# Mutating a helical minibinder against a Caenorhabditis tropicalis FBA_2 domain protein

Target, an FBA_2 domain-containing protein (possibly just one domain of it): MDPERISLSDINWPDQDLNVFLRSWQEGKTNRNLKLADLRTNSERDVKEVLKGCGGRLMDPRNTKFKFRDSNKWIYGGIHIRRKDGRLAVIQNNGFYYFDENQVVSRRQVEEYVDRWRKWNSEERSNTWYGEMFIVYIF

Starting binder, 73 residues: HPSPEEQARKNRLIDRLAFASNKIFFRILAADERGMERAGDDPKKLARVDRAYDRASKASRRAFNRGLRRIQQ

Here is the predicted structure of the unmutated complex.
């Protein structure tokens, strides 16, 4: 039985294992019924390596929000990836959840987005960001 | 492995923890905004505001992670 929610902490998965977890979902091979995953590693992971080959897009929280299924929770910005059938997943990492429809996006959240955007589009390794928390919302 | 009822209880606890963490996060953001206003254009004061925000943010994340580990153990 494929679970609808996965919640794991202190996992020792390297970047590649997290990447395989995501890409296997994108290919429709695993976790077909998954709606929400909360994956927290025991140490920092390289976010660009975790998402390598996923076709992810880093979205601006000021103008990107989606209601998460039949909940009152709204997801702002994040990294958008798609399964082969077009189903959207939004990844939030190292941030707190935004759940209010009328959430006011703070200056710090905008600065974080801008900094991550620069790092996402940089080829320099010193411009990598790291994360221990990967929350995957599947719409 | 957990029963469906046990998993549902853990999920509710995680959601409550996340809600509380969001409230703390917004208080940290509000304090940060006030600190930046008081600092004006002084780069040394702005640096102190940044460090205070970083410390508060890290402490909040650690508290959330501890709560999550207790729920998921």

The binder laid two helices across the target. Helix 1 ran from the target's Arg5, past an aromatic loop spanning Phe96 to Phe99, to Arg107 and Arg108. Helix 2 ran back from the target's Arg108, past Arg40, to Ser7, Ser9 and Asp10.

None of these binders was made or assayed, so all structures and binding effects are computed predictions. Each design was compared with the reference, meaning the best binder up to that point.

## Helix 1 and its neighbors

The first design combined N22H and V49T. The binder's Asn22 had hydrogen-bonded to the backbone of target Tyr97 and rested against Phe99, while Val49 only grazed target Arg108. It was predicted to bind worse and was dropped. The complex could not be modelled reliably. Histidine may fit poorly where a small amide met the backbone, but the mutations were not separated.

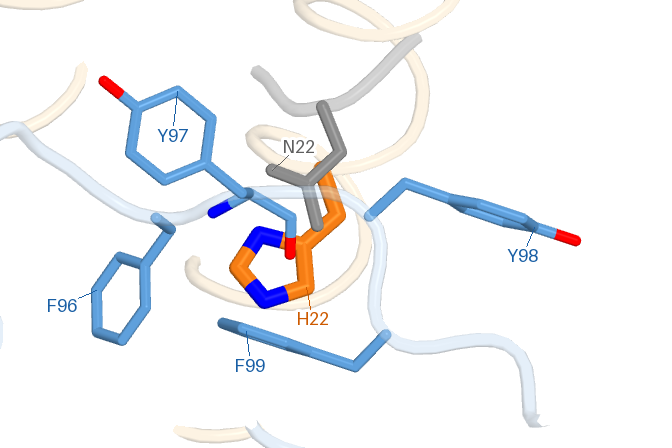
N22H beside target Phe96 to Phe99, with the old side chain gray, the new one orange and target residues blue. The close-ups each come from a single predicted structure, whose polar contacts are dashed; some don't hold up in repeat predictions, and the text doesn't count them.

F25M and D32E changed a phenylalanine lying against target Phe96 and Gln109, and an aspartate salt-bridged to target Arg108. This design ranked worse, with no dependable placement of the binder. Losing a flat ring or lengthening the acid could each have been responsible.

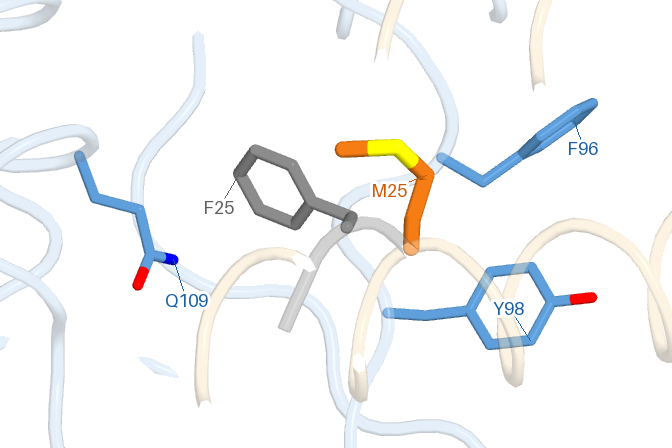
F25M near target Phe96, Tyr98 and Gln109.

Next came D15E and A18V. The binder's Asp15 had formed a salt bridge with target Arg5, and Ala18 had sat against target Tyr97. The pair was predicted to be very damaging, and the binding geometry became uncertain. Both mutations added bulk, so crowding was a plausible cause.

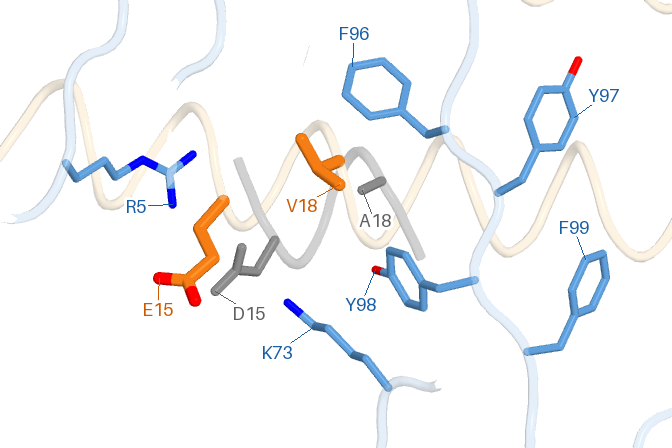
D15E and A18V with target Arg5 and the Phe96 to Phe99 loop.

## Around the target's Arg108 and Glu112

D50A removed a salt bridge to target Arg108, while S57K replaced a serine with no steady target contact. Together they were predicted to improve binding, and this design became the reference.

Ala50 hardly reached Arg108, but Lys57 formed a salt bridge with target Glu112, despite the like charge of target Arg116 nearby. The binder's Tyr53 also gained a hydrogen bond to Glu112, and its Arg61 left target Phe96 and paired with Glu132. The lysine's reach to an unused acid was the likeliest benefit, though it was not tried alone.

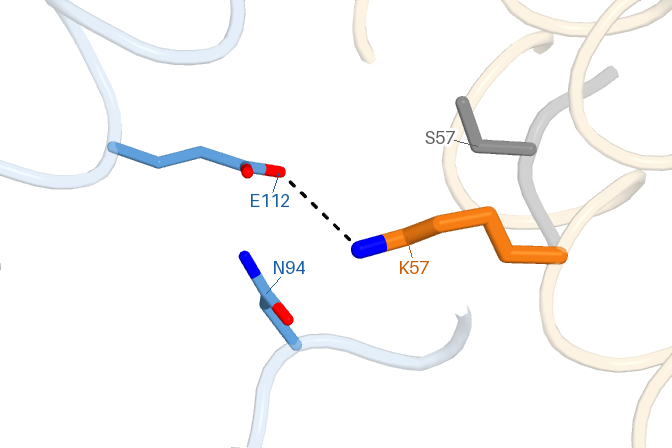
S57K with target Asn94 and Glu112.

D32P and L68M altered the binder aspartate paired with target Arg108 and a leucine then touching target Ser9. Predicted binding was far worse, so neither was kept. No trustworthy complex emerged. Proline removes the charge and disrupts helical hydrogen bonding, making it an obvious suspect, but the methionine could not be cleared.

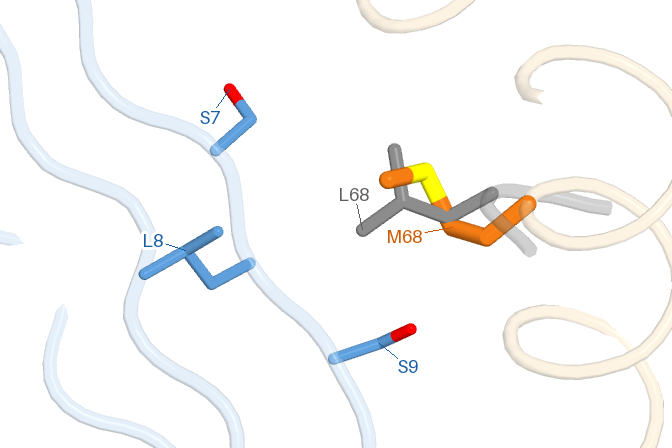
L68M beside target Ser7, Leu8 and Ser9.

## The aromatic loop and the end of helix 2

In the reference, the binder's Phe26 leaned on target Phe99, and Gln72 hydrogen-bonded to the backbone of target Ser7. The design carrying F26L and Q72N ranked better and took over as the reference. Leu26 kept the Phe99 contact, while Asn72 bonded to target Ser9 instead. Leucine apparently supplied enough hydrophobic surface, and the shorter amide may have suited the serines, but the credit could not be divided.

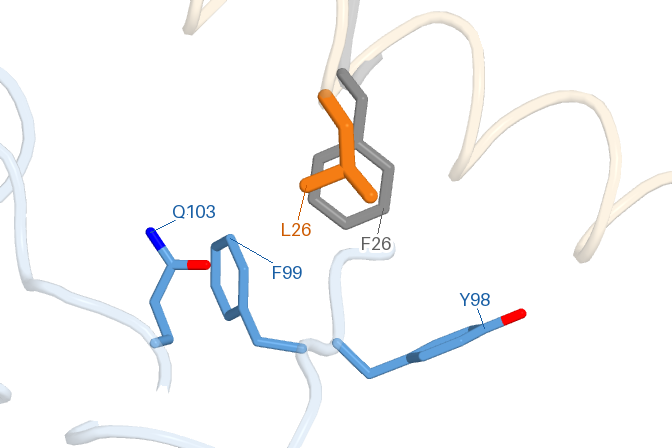
F26L with target Tyr98, Phe99 and Gln103.

F64Q, made alone, replaced a ring that lay against target Arg40 and Phe96. It was predicted to be advantageous and was carried forward. Gln64 hydrogen-bonded to Arg40, and the binder's Asn72 added a bond to target Ser7. An amide oxygen can accept a hydrogen bond from arginine, which probably suited this spot better than a nonpolar ring.

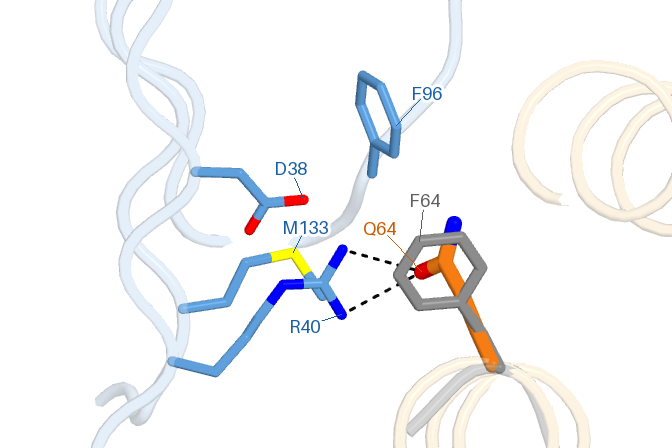
F64Q among target Asp38, Arg40, Phe96 and Met133.

D15L and L68M changed the binder's salt-bridge partner for target Arg5 and the leucine now resting on target Arg40. This design was predicted to bind much worse, and its position on the target was unresolved. Leucine cannot pair with arginine as an acid does. However, L68M had now appeared in both this design and the D32P one, so it remained suspect too.

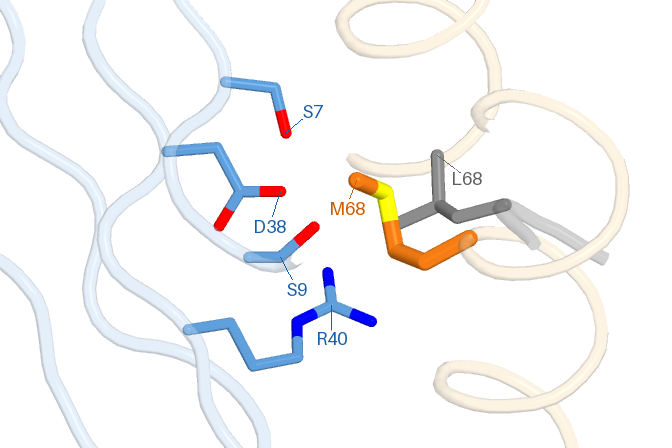
L68M with target Ser7, Ser9, Asp38 and Arg40.

## Binder positions facing Arg108 and the aromatic loop

A50E put an acid back where alanine only skimmed target Arg108. Predicted binding was essentially unchanged, and the reference stayed. Glu50 did form a salt bridge with Arg108, but the binder's Asp32 already paired with that arginine, so another acid may have been redundant.

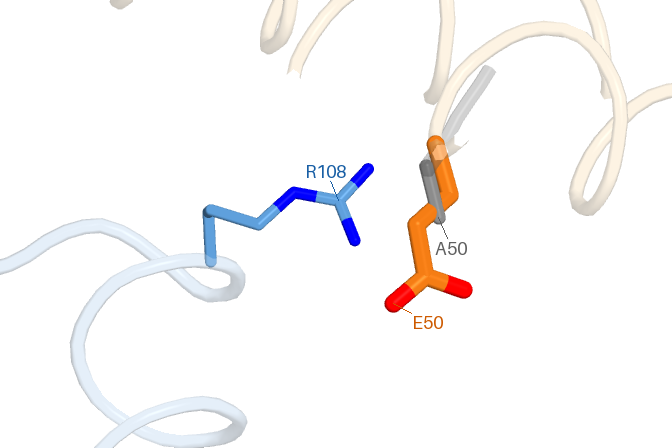
A50E next to target Arg108.

F25L replaced the binder ring that by now lay against target Tyr97 and Phe99. It was predicted to be tolerated, without displacing the reference. Leu25 touched target Gly95 and Phe96 instead, and the binder's Ala18 and Leu29 swapped partners within the loop. The loop seemed able to offer alternative hydrophobic contacts of similar value.

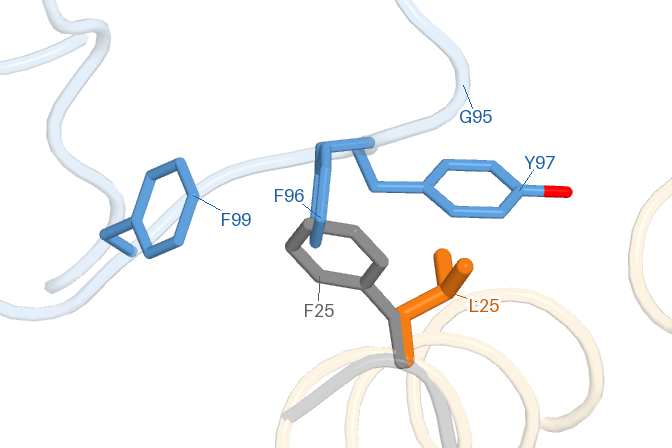
F25L against target Gly95, Phe96, Tyr97 and Phe99.

The next design paired F25L, at that same Tyr97 and Phe99 contact, with F19L, where phenylalanine just brushed target Tyr98. It ranked level with the reference and was not adopted. Leu25 again shifted to Gly95 and Phe96, and Leu19 stayed peripheral. The binder's Gln64 gained a hydrogen bond to target Tyr97, with no evident net benefit.

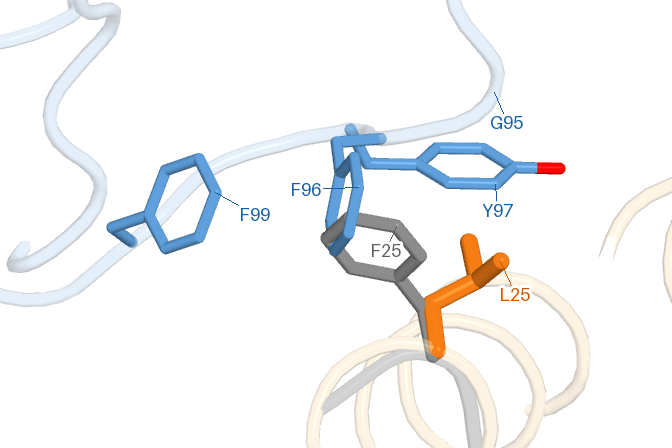
F25L, from the design with F19L, beside target Gly95, Phe96, Tyr97 and Phe99.

F25Y added a hydroxyl to the ring on target Tyr97 and Phe99, and V49A trimmed a valine at the fringe of target Arg108. The pair was predicted to leave binding about the same, so the reference stood. Tyr25 kept the same partners and Ala49 remained marginal, suggesting that the hydroxyl had little to offer.

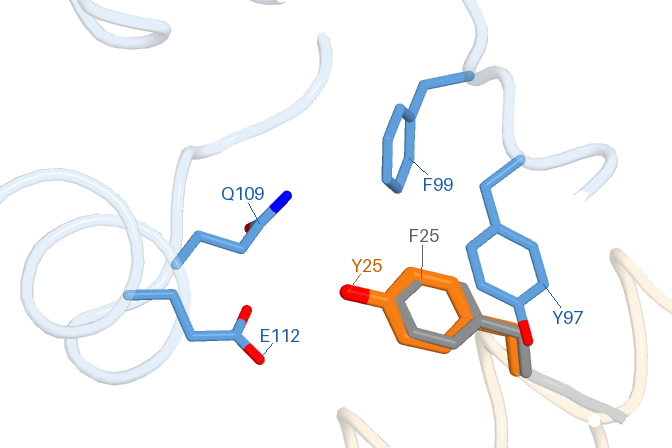
F25Y with target Tyr97, Phe99, Gln109 and Glu112.

## Around the target's Arg40, Tyr98 and Arg5

N11D and N65L changed an asparagine touching target Arg5 and another hydrogen-bonded to target Arg40. They were predicted to impair binding and were discarded. Asp11 gained a salt bridge to Arg5, whereas Leu65 could only lie against Arg40. The lost hydrogen bond looked like the more probable cost.

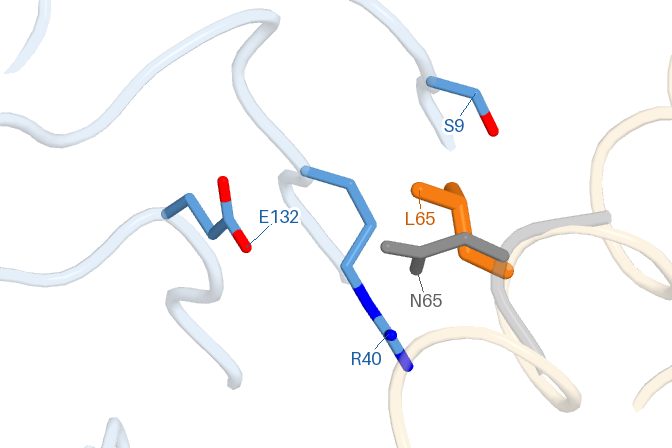
N65L near target Ser9, Arg40 and Glu132.

F19M revisited the binder phenylalanine at the edge of target Tyr98. The design ranked about the same and was not kept. Met19 was just as peripheral, consistent with a position contributing little to the interface.

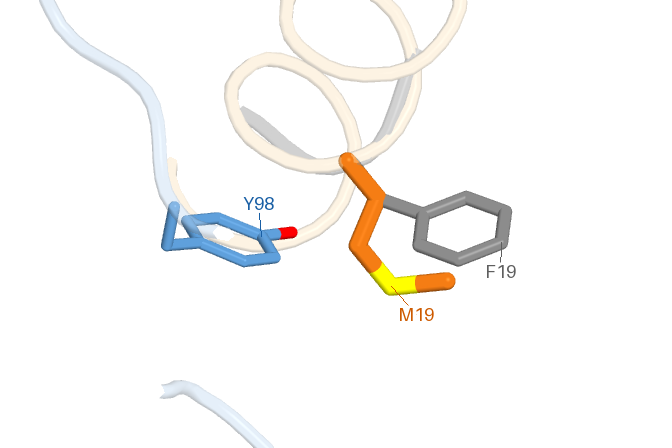
F19M beside target Tyr98.

L29E and Q64K came together. The binder's Leu29 had nestled against target Phe99, Ser106 and Arg108, and Gln64 had hydrogen-bonded to target Arg40. This design was predicted to bind worse, leaving the reference in place.

Glu29 hydrogen-bonded to target Tyr98, Ser106 and Gln109 but gave up the leucine's packing. Lys64 put a positive charge beside Arg40, and the binder's Asn22 lost its bond to the backbone of target Tyr98. Repulsion, the cost of stripping water from an acid, or both could explain the result.

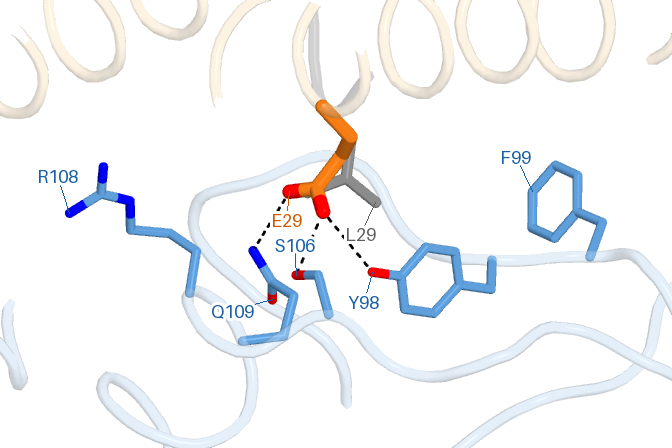
L29E among target Tyr98, Phe99, Ser106, Arg108 and Gln109.

F19R changed the residue skirting target Tyr98, and Q64N shortened the amide bonded to target Arg40. The combination was predicted to be tolerated but did not replace the reference. Arg19 remained marginal, while Asn64 kept the Arg40 bond and touched target Phe96. A neutral amide seemed to matter more at position 64 than its exact length.

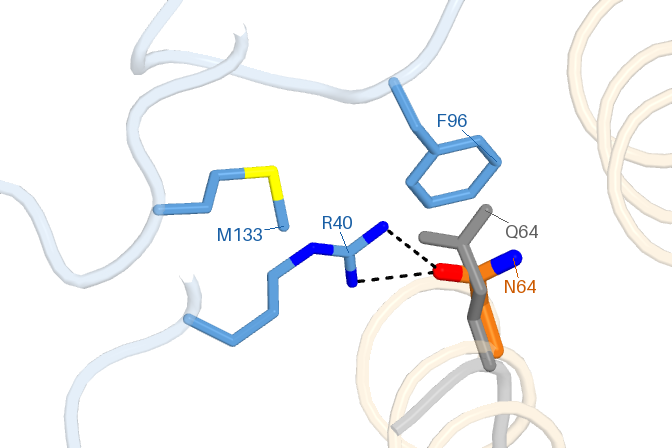
Q64N with target Arg40, Phe96 and Met133.

D15R, on its own, reversed the charge of the binder residue salt-bridged to target Arg5. It ranked far worse and was rejected. Arg15 still touched Arg5, but as a like charge, and the binder's Asn11 lost its contact there. Attraction had probably turned into repulsion. Every design that replaced Asp15 had fared much worse, though only this one isolated the position.

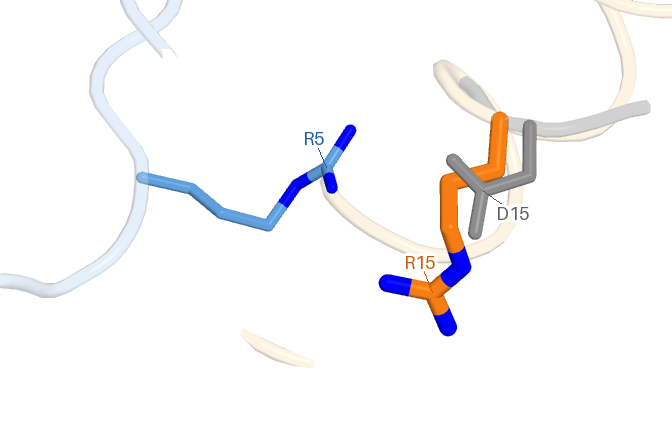
D15R facing target Arg5.

N11D was then made alone, at the asparagine lying against target Arg5. It made no clear difference to predicted binding and was not retained. Asp11 formed a salt bridge with Arg5, perhaps adding little because the binder's Asp15 already supplied one. This pointed to N65L as the liability in the earlier pair.

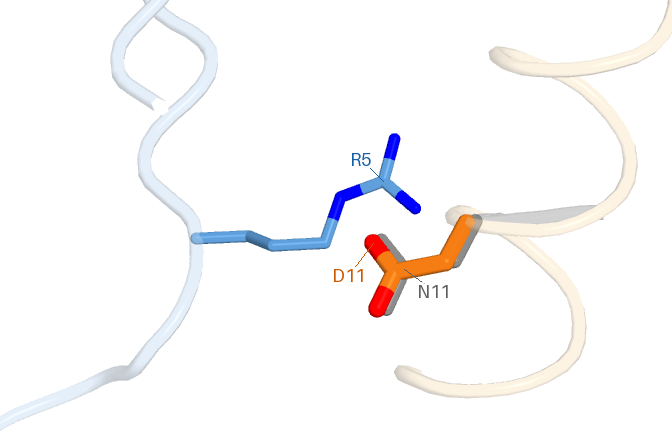
N11D alongside target Arg5.

## The whole interface

The best design was the reference established by F64Q, which also carried F26L, D50A, S57K and Q72N. It was predicted to bind far better than the starting binder, with a confidently modelled interface.

Final binder: HPSPEEQARKNRLIDRLAFASNKIFLRILAADERGMERAGDDPKKLARVARAYDRAKKASRRAQNRGLRRINQ

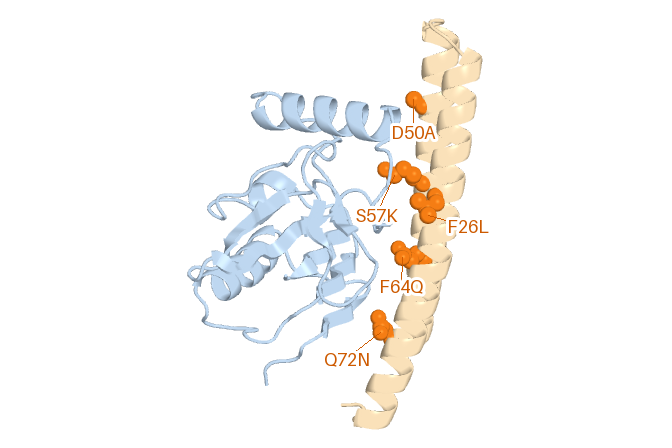
The final complex, with the target pale blue, the binder pale orange and side chains that differ from the start as orange spheres.

The predictions favored giving the target's charged residues complementary partners. That meant binder Asp15 for target Arg5, Asp32 for target Arg108, and Lys57, supported by Tyr53, for target Glu112. The binder's Arg61 and Arg69 also paired with target Glu132 and Asp10, though neither was varied. Extra acids at binder positions 11 and 50 brought no predicted gain.

Near target Arg40, the models preferred neutral amides: glutamine or asparagine at binder position 64, and asparagine at 65. The binder's Asn72 served target Ser7 and Ser9.

Along the target's aromatic loop, the favored binder had a small Ala18, Asn22 bonded to the target backbone, and hydrophobic residues at 25, 26 and 29. Position 25 accepted phenylalanine, leucine or tyrosine, and position 19 tolerated every substitution tried.

The predictions argued most clearly against a positive charge facing target Arg5, and probably against lysine at binder position 64 or leucine at 65. Proline at 32, glutamate at 29 and methionine at 68 also warranted caution, although each appeared only alongside another mutation.